# Redesigning a minibinder against 7-methyl-GTP pyrophosphatase

The target is 7-methyl-GTP pyrophosphatase from *Shewanella* sp., and the sequence shown may represent one domain of it.

Target sequence: MTPQLILASTSVFRQALLQKLGLAFGSCNPDIDESPMTNESAQDLVLRLAKAKAKAGATHFPHGLIIGSDQVAVIDGKIIGKPLNRENAIKQLSQASGKVITFYTGLALYDAKTGEVTAQVEPFTVHFRQLTAAQIVAYVDKEQPFYCAGSFKSEGLGIALFTRLEGRDPNTLIGLPLILLTEMLLNHGIDVLAD

Starting minibinder, 94 residues: SLSPEEVERAIEKLGEELEKLAAVREKLSPEAFAEGVEKVIRAMFEKYGRDIDKDFHGKILEKMYEVFQEHGMKKSTADDVLEYASEIIRRLLR

The site on the target consists largely of loops, with some helical residues. It offers the aromatic rings of Phe13, Phe146 and Tyr147 among polar and charged groups such as Thr10, Ser11, Asp31, Lys82, Glu143 and Gln144. The binder meets it mainly through helices 3 and 4 and the loop between them.

All structures and binding outcomes here are computed rather than measured. Each mutant is made from, and compared with, the best design so far, called the reference.

## Lys74Gly and Leu82Val

With Lys74Gly and Leu82Val, the binder's predicted grip is no tighter or looser than before. In the connecting loop, binder Lys74 lies along target Asp31, Ile32 and Asp33 and forms a salt bridge with Asp31. Glycine offers only a backbone hydrogen bond to Asp31. On helix 4, valine rests against target Tyr147, as leucine does. Both original side chains seem replaceable, although opposing effects could be cancelling. The starting design remains the reference.

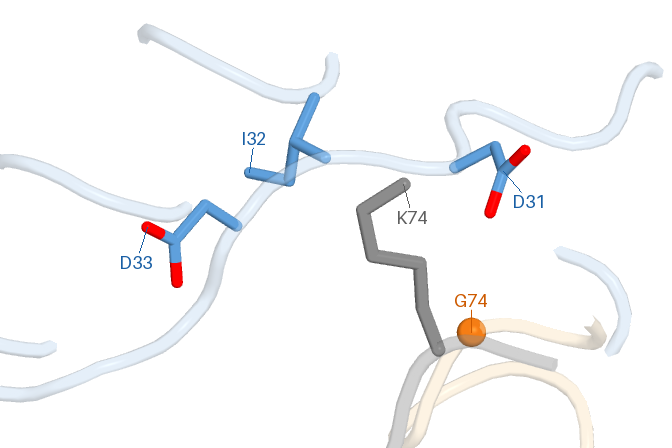
Lys74Gly beside target Asp31, Ile32 and Asp33, with the old side chain in gray, the new residue in orange and target residues in blue. The close-ups each come from a single predicted structure, whose polar contacts are dashed; only those that persist from model to model count as bonds in the text.

## Lys54Ala

By the model's reckoning, the Lys54Ala mutant is a stronger binder than the reference. Binder Lys54, on helix 3, leans against target Gln144. Alanine keeps that contact and also meets target Phe146. A methyl group may fit beside this ring more comfortably than a long, charged side chain that is costly to take out of water. This mutant becomes the reference.

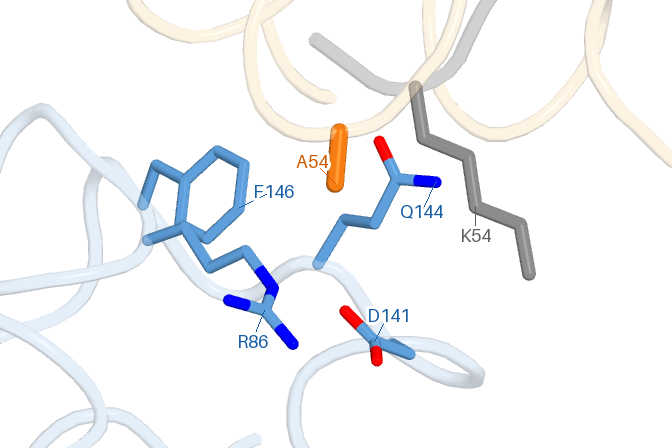
Lys54Ala with target Arg86, Asp141, Gln144 and Phe146.

## Asp79Tyr and Tyr84Asp

Asp79Tyr and Tyr84Asp, both on helix 4, give a mutant predicted to bind far more loosely. Binder Asp79 forms a salt bridge with target Lys82 and a hydrogen bond with target Tyr147. Tyrosine loses both, though it still touches Tyr147 and makes a backbone hydrogen bond to Lys82.

At binder position 84, aspartate gains hydrogen bonds to target Ser11 and the Val12 backbone, but brings a charge against nonpolar Val12 and Phe13. The lost ion pair, the awkwardly placed charge or both could be responsible. Neither change is kept.

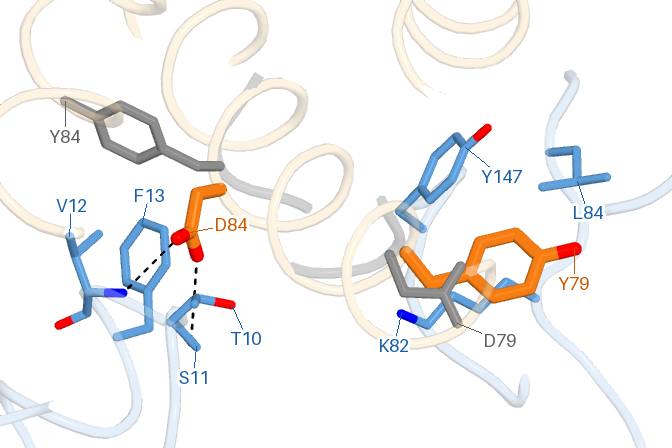
Asp79Tyr and Tyr84Asp with target Ser11, Val12, Phe13, Lys82 and Tyr147.

## His57Phe and Lys74Gly

Combining His57Phe with Lys74Gly brings an expected loss in affinity. Binder His57, on helix 3, hydrogen-bonds to target Gln144 and lies against Phe146. Phenylalanine touches both but cannot make the bond, while binder Gly74 has no lasting contact with the target. The earlier tolerance of Lys74Gly casts suspicion on position 57, but this pair does not isolate it. Both changes are dropped.

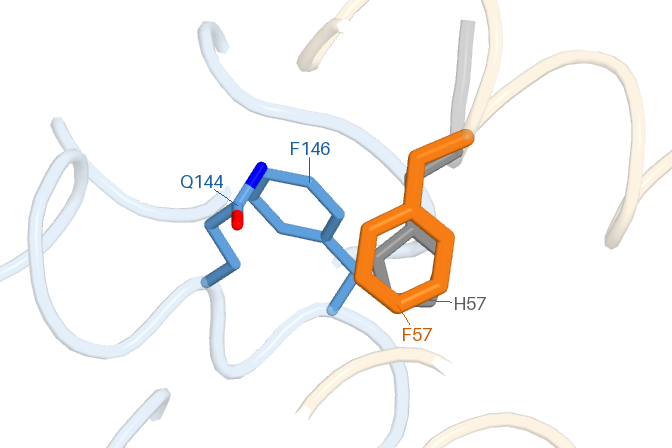
His57Phe beside target Gln144 and Phe146.

## Lys74Gly and Arg90Lys

The Lys74Gly and Arg90Lys mutant has about the same modelled grip as the reference. On helix 4, binder Arg90 forms a salt bridge with target Glu143 and a hydrogen bond to its backbone. Lysine preserves both, which may explain why the exchange is tolerated. Binder Gly74 holds target Asp31 through a backbone hydrogen bond. The reference is unchanged.

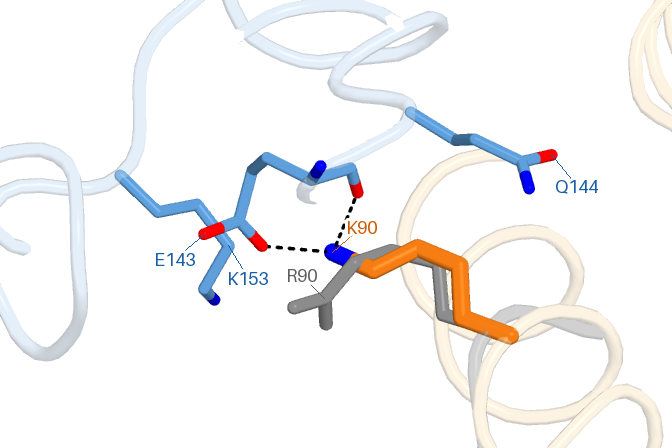
Arg90Lys with target Glu143, Gln144 and Lys153.

## His57Ile

The model rates the His57Ile mutant a weaker binder than the reference. Isoleucine contacts target Gln144 and Phe146, but the hydrogen bond to Gln144 disappears. So do those from binder Glu62 to target Asn85 and from binder Thr77 to target Asn29. Nonpolar contact alone appears insufficient at position 57, and histidine stays.

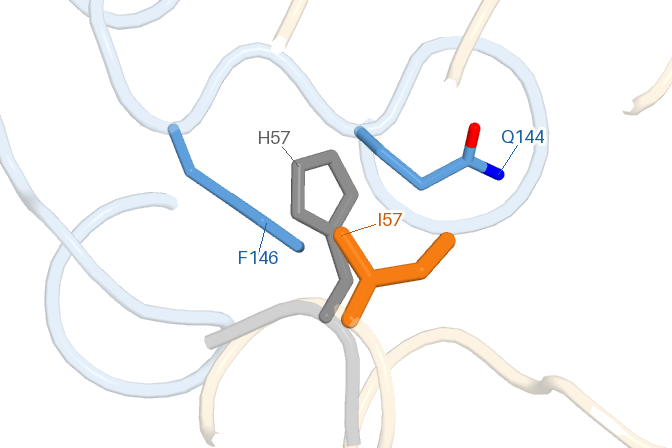
His57Ile beside target Gln144 and Phe146.

## Leu61Tyr

With Leu61Tyr, the prediction is that the binder probably holds the target more loosely. Binder Leu61, on helix 3, sits against target Phe146, and tyrosine reaches Tyr147 as well. However, binder Ala54 leaves target Gln144, and binder Glu62 and Thr77 lose their hydrogen bonds. The larger ring may win its extra contact by displacing other parts of the interface. Leucine is retained.

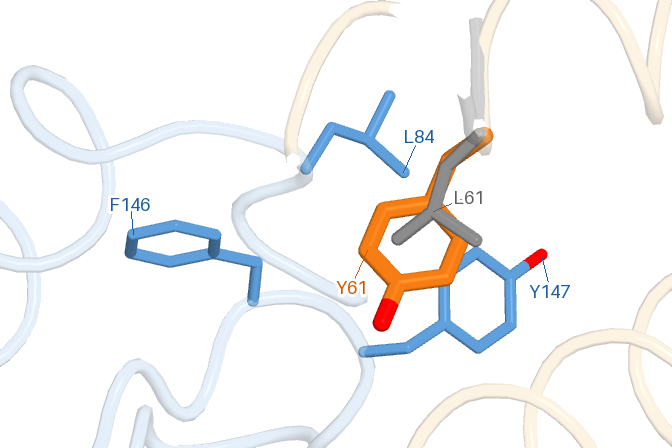
Leu61Tyr with target Leu84, Phe146 and Tyr147.

## Arg90Gln

Arg90Gln is expected to make no real difference to affinity. Glutamine gives up the salt bridge with target Glu143 but hydrogen-bonds to the backbone of target Lys142 and Glu143. It also removes a positive charge from beside target Lys153. Reaching the backbone may therefore matter more than carrying a charge. The reference keeps arginine.

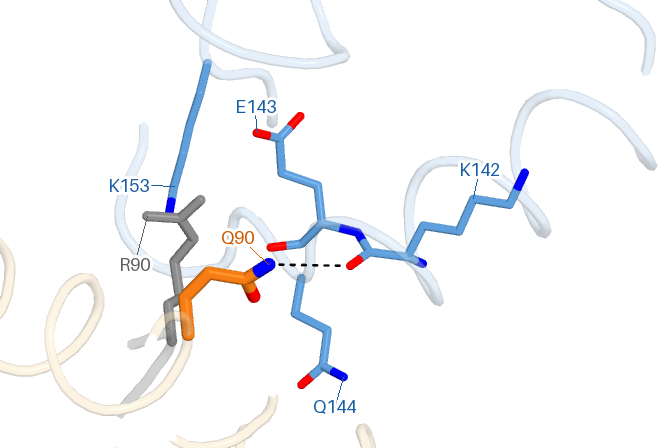
Arg90Gln with target Lys142, Glu143, Gln144 and Lys153.

## Gly58Trp

The Gly58Trp mutant's computed grip is probably looser than before. Binder Gly58, on helix 3, only grazes target Leu84, Asn85 and Phe146. Tryptophan presses against Asn85, but binder Glu62 loses its hydrogen bond to that residue, and binder Asp79 loses its salt bridge with target Lys82. The space beside this glycine may be too small for an indole ring. The change is set aside.

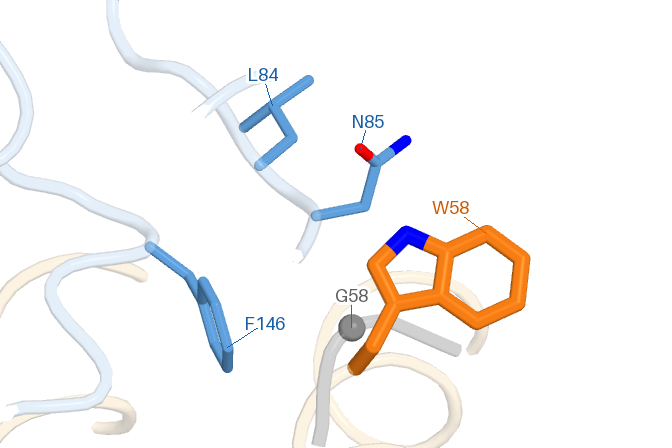
Gly58Trp with target Leu84, Asn85 and Phe146.

## Asp79Ala

According to the model, Asp79Ala makes a weaker binder than the reference. Alanine still touches target Tyr147, but can neither hydrogen-bond to it nor pair with target Lys82. This single change suggests that the carboxylate's polar interactions matter, and their loss may also contribute to the earlier result involving Asp79Tyr. Aspartate stays.

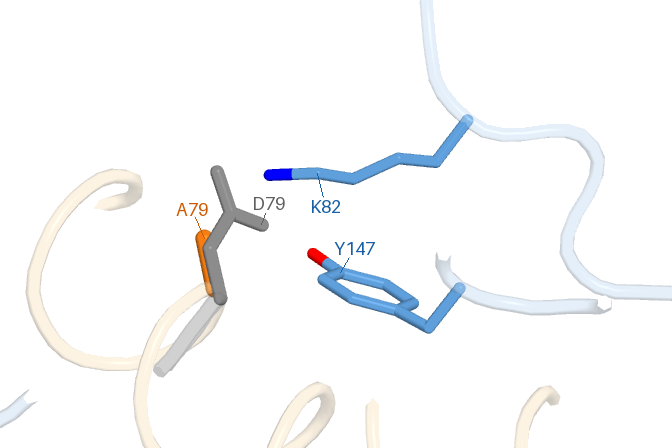
Asp79Ala beside target Lys82 and Tyr147.

## His57Asn

With His57Asn, the binder is predicted to attach more loosely. Asparagine preserves the hydrogen bond to target Gln144 but loses contact with Phe146. Elsewhere, binder Asp79 loses its salt bridge and its hydrogen bond to target Tyr147. Taken with the phenylalanine and isoleucine mutants, this suggests that histidine suits the position by supplying a polar group and a ring for packing together. It is retained.

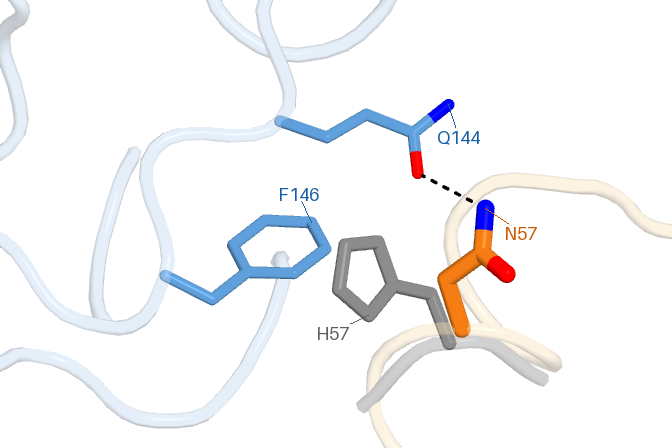
His57Asn beside target Gln144 and Phe146.

## Ser86Trp

For Ser86Trp, the calculation points to a large loss in affinity. Binder Ser86, on helix 4, only brushes target Gln144, Phe146 and Tyr147. Tryptophan lies against all of them and hydrogen-bonds to the Gln144 backbone. Meanwhile, binder His57 loses its hydrogen bond to Gln144 and its contact with Phe146, and binder Ala54 parts from Gln144. The bulky ring seems to crowd helix 3 away from its partners. Serine stays.

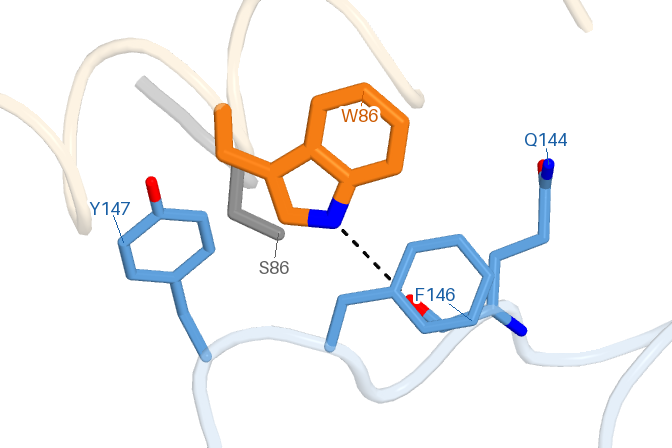
Ser86Trp with target Gln144, Phe146 and Tyr147.

## Tyr84Leu

The Tyr84Leu mutant's predicted grip is tighter than before. Binder Tyr84 rests on target Val12, whereas leucine scarcely reaches it. Next door, binder Glu83 gains a hydrogen bond to target Ser11, although binder Asp79 comes near the like charge of target Glu34. A smaller, uncharged side chain may let helix 4 settle better, but leucine's own contacts do not explain the gain. This mutant, which also carries Lys54Ala, becomes the reference.

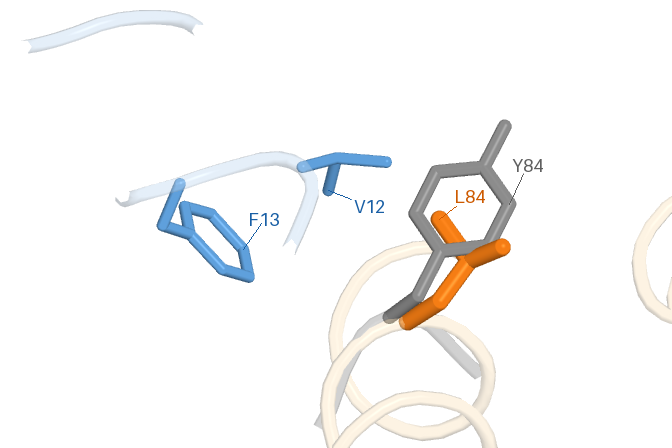
Tyr84Leu beside target Val12 and Phe13.

## Arg90Thr

By the model's estimate, the Arg90Thr mutant binds more weakly than the reference. Threonine touches target Gln144 and hydrogen-bonds to Lys153, but loses both the salt bridge and the backbone hydrogen bond to target Glu143. Arginine, lysine and glutamine all reach that backbone, so threonine is plausibly too short. Arginine is retained.

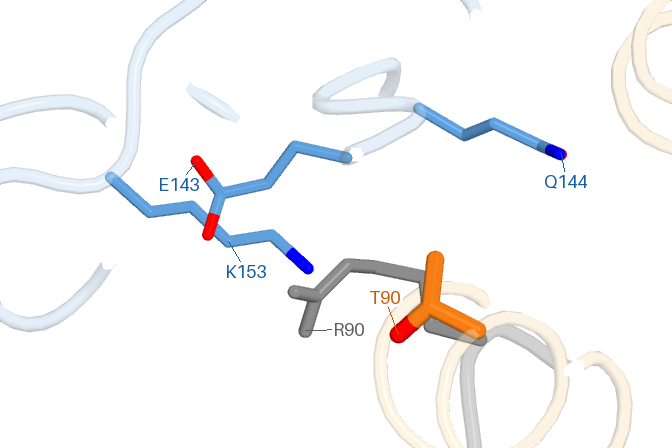
Arg90Thr with target Glu143, Gln144 and Lys153.

## Glu83Leu

With Glu83Leu, the binder is predicted to hold the target much as the reference does. Binder Glu83, on helix 4, hydrogen-bonds to target Ser11 and lies against Phe13. Leucine gives up the bond, keeps Phe13 and adds target Tyr147. The new nonpolar contact may offset the lost polar one. The change is not carried forward.

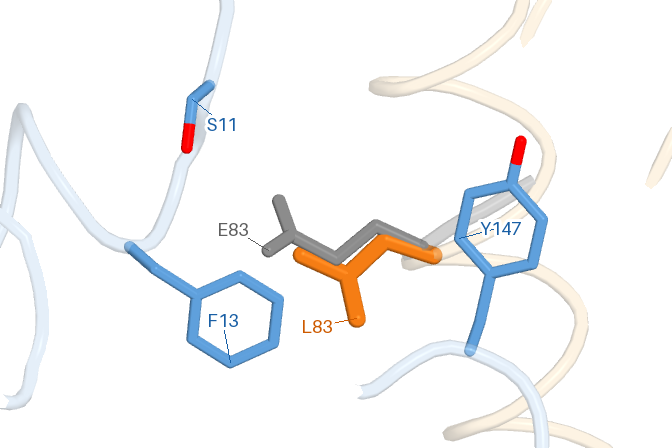
Glu83Leu with target Ser11, Phe13 and Tyr147.

## Phe56Leu and Tyr65Leu

Phe56Leu and Tyr65Leu together give a slight expected gain in affinity. Both lie on binder helix 3. Before and after the change, position 56 has no persistent target contact and position 65 only skims target Leu84. The contacts do not explain the gain, and neither change can be credited alone. Both are kept.

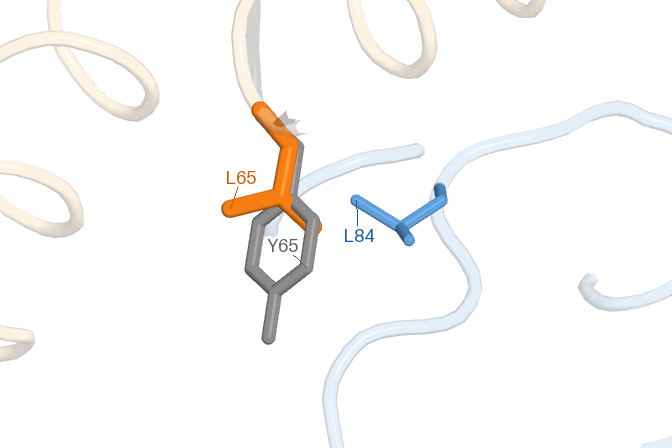
Tyr65Leu beside target Leu84.

## The final design

The best design carries Lys54Ala, Phe56Leu, Tyr65Leu and Tyr84Leu. It is predicted to bind far better than the starting design, and its interface is modelled with confidence.

Final sequence: SLSPEEVERAIEKLGEELEKLAAVREKLSPEAFAEGVEKVIRAMFEKYGRDIDADLHGKILEKMLEVFQEHGMKKSTADDVLELASEIIRRLLR

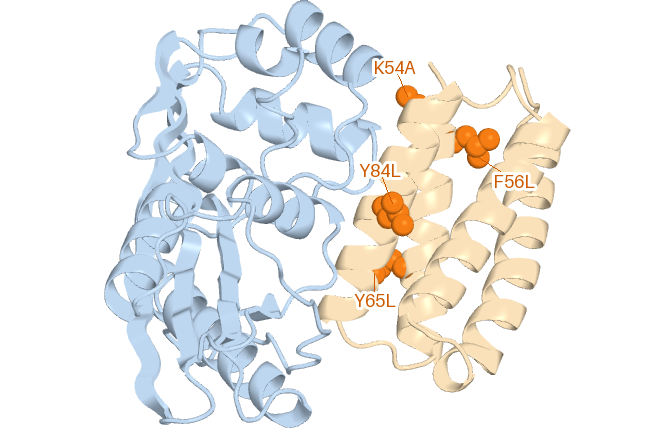
The final complex, with the target in pale blue, the binder in pale orange and the side chains that differ from the start as orange spheres.

## What this target wants from a binder

On binder helix 3, the predictions favor a close fit around target Gln144 and Phe146. This means a small alanine at 54, a histidine at 57 that both packs and hydrogen-bonds, and probably leucine over tyrosine at 61.

On helix 4, they favor aspartate at 79 for target Lys82 and Tyr147, leucine over tyrosine at 84, and a hydrogen-bond donor at 90 long enough to reach the backbone of target Glu143. Position 83 accepts glutamate or leucine, and the loop lysine at 74 appears dispensable. Binder Glu62, Thr77 and Asp80 supply further hydrogen bonds, although no mutant tests them directly.

The predictions disfavor removing the carboxylate at binder position 79, keeping only one of histidine's roles at 57, or shortening 90 to threonine. They also argue against tryptophan at 86, and probably at 58, where added bulk makes new contacts at the expense of existing polar ones.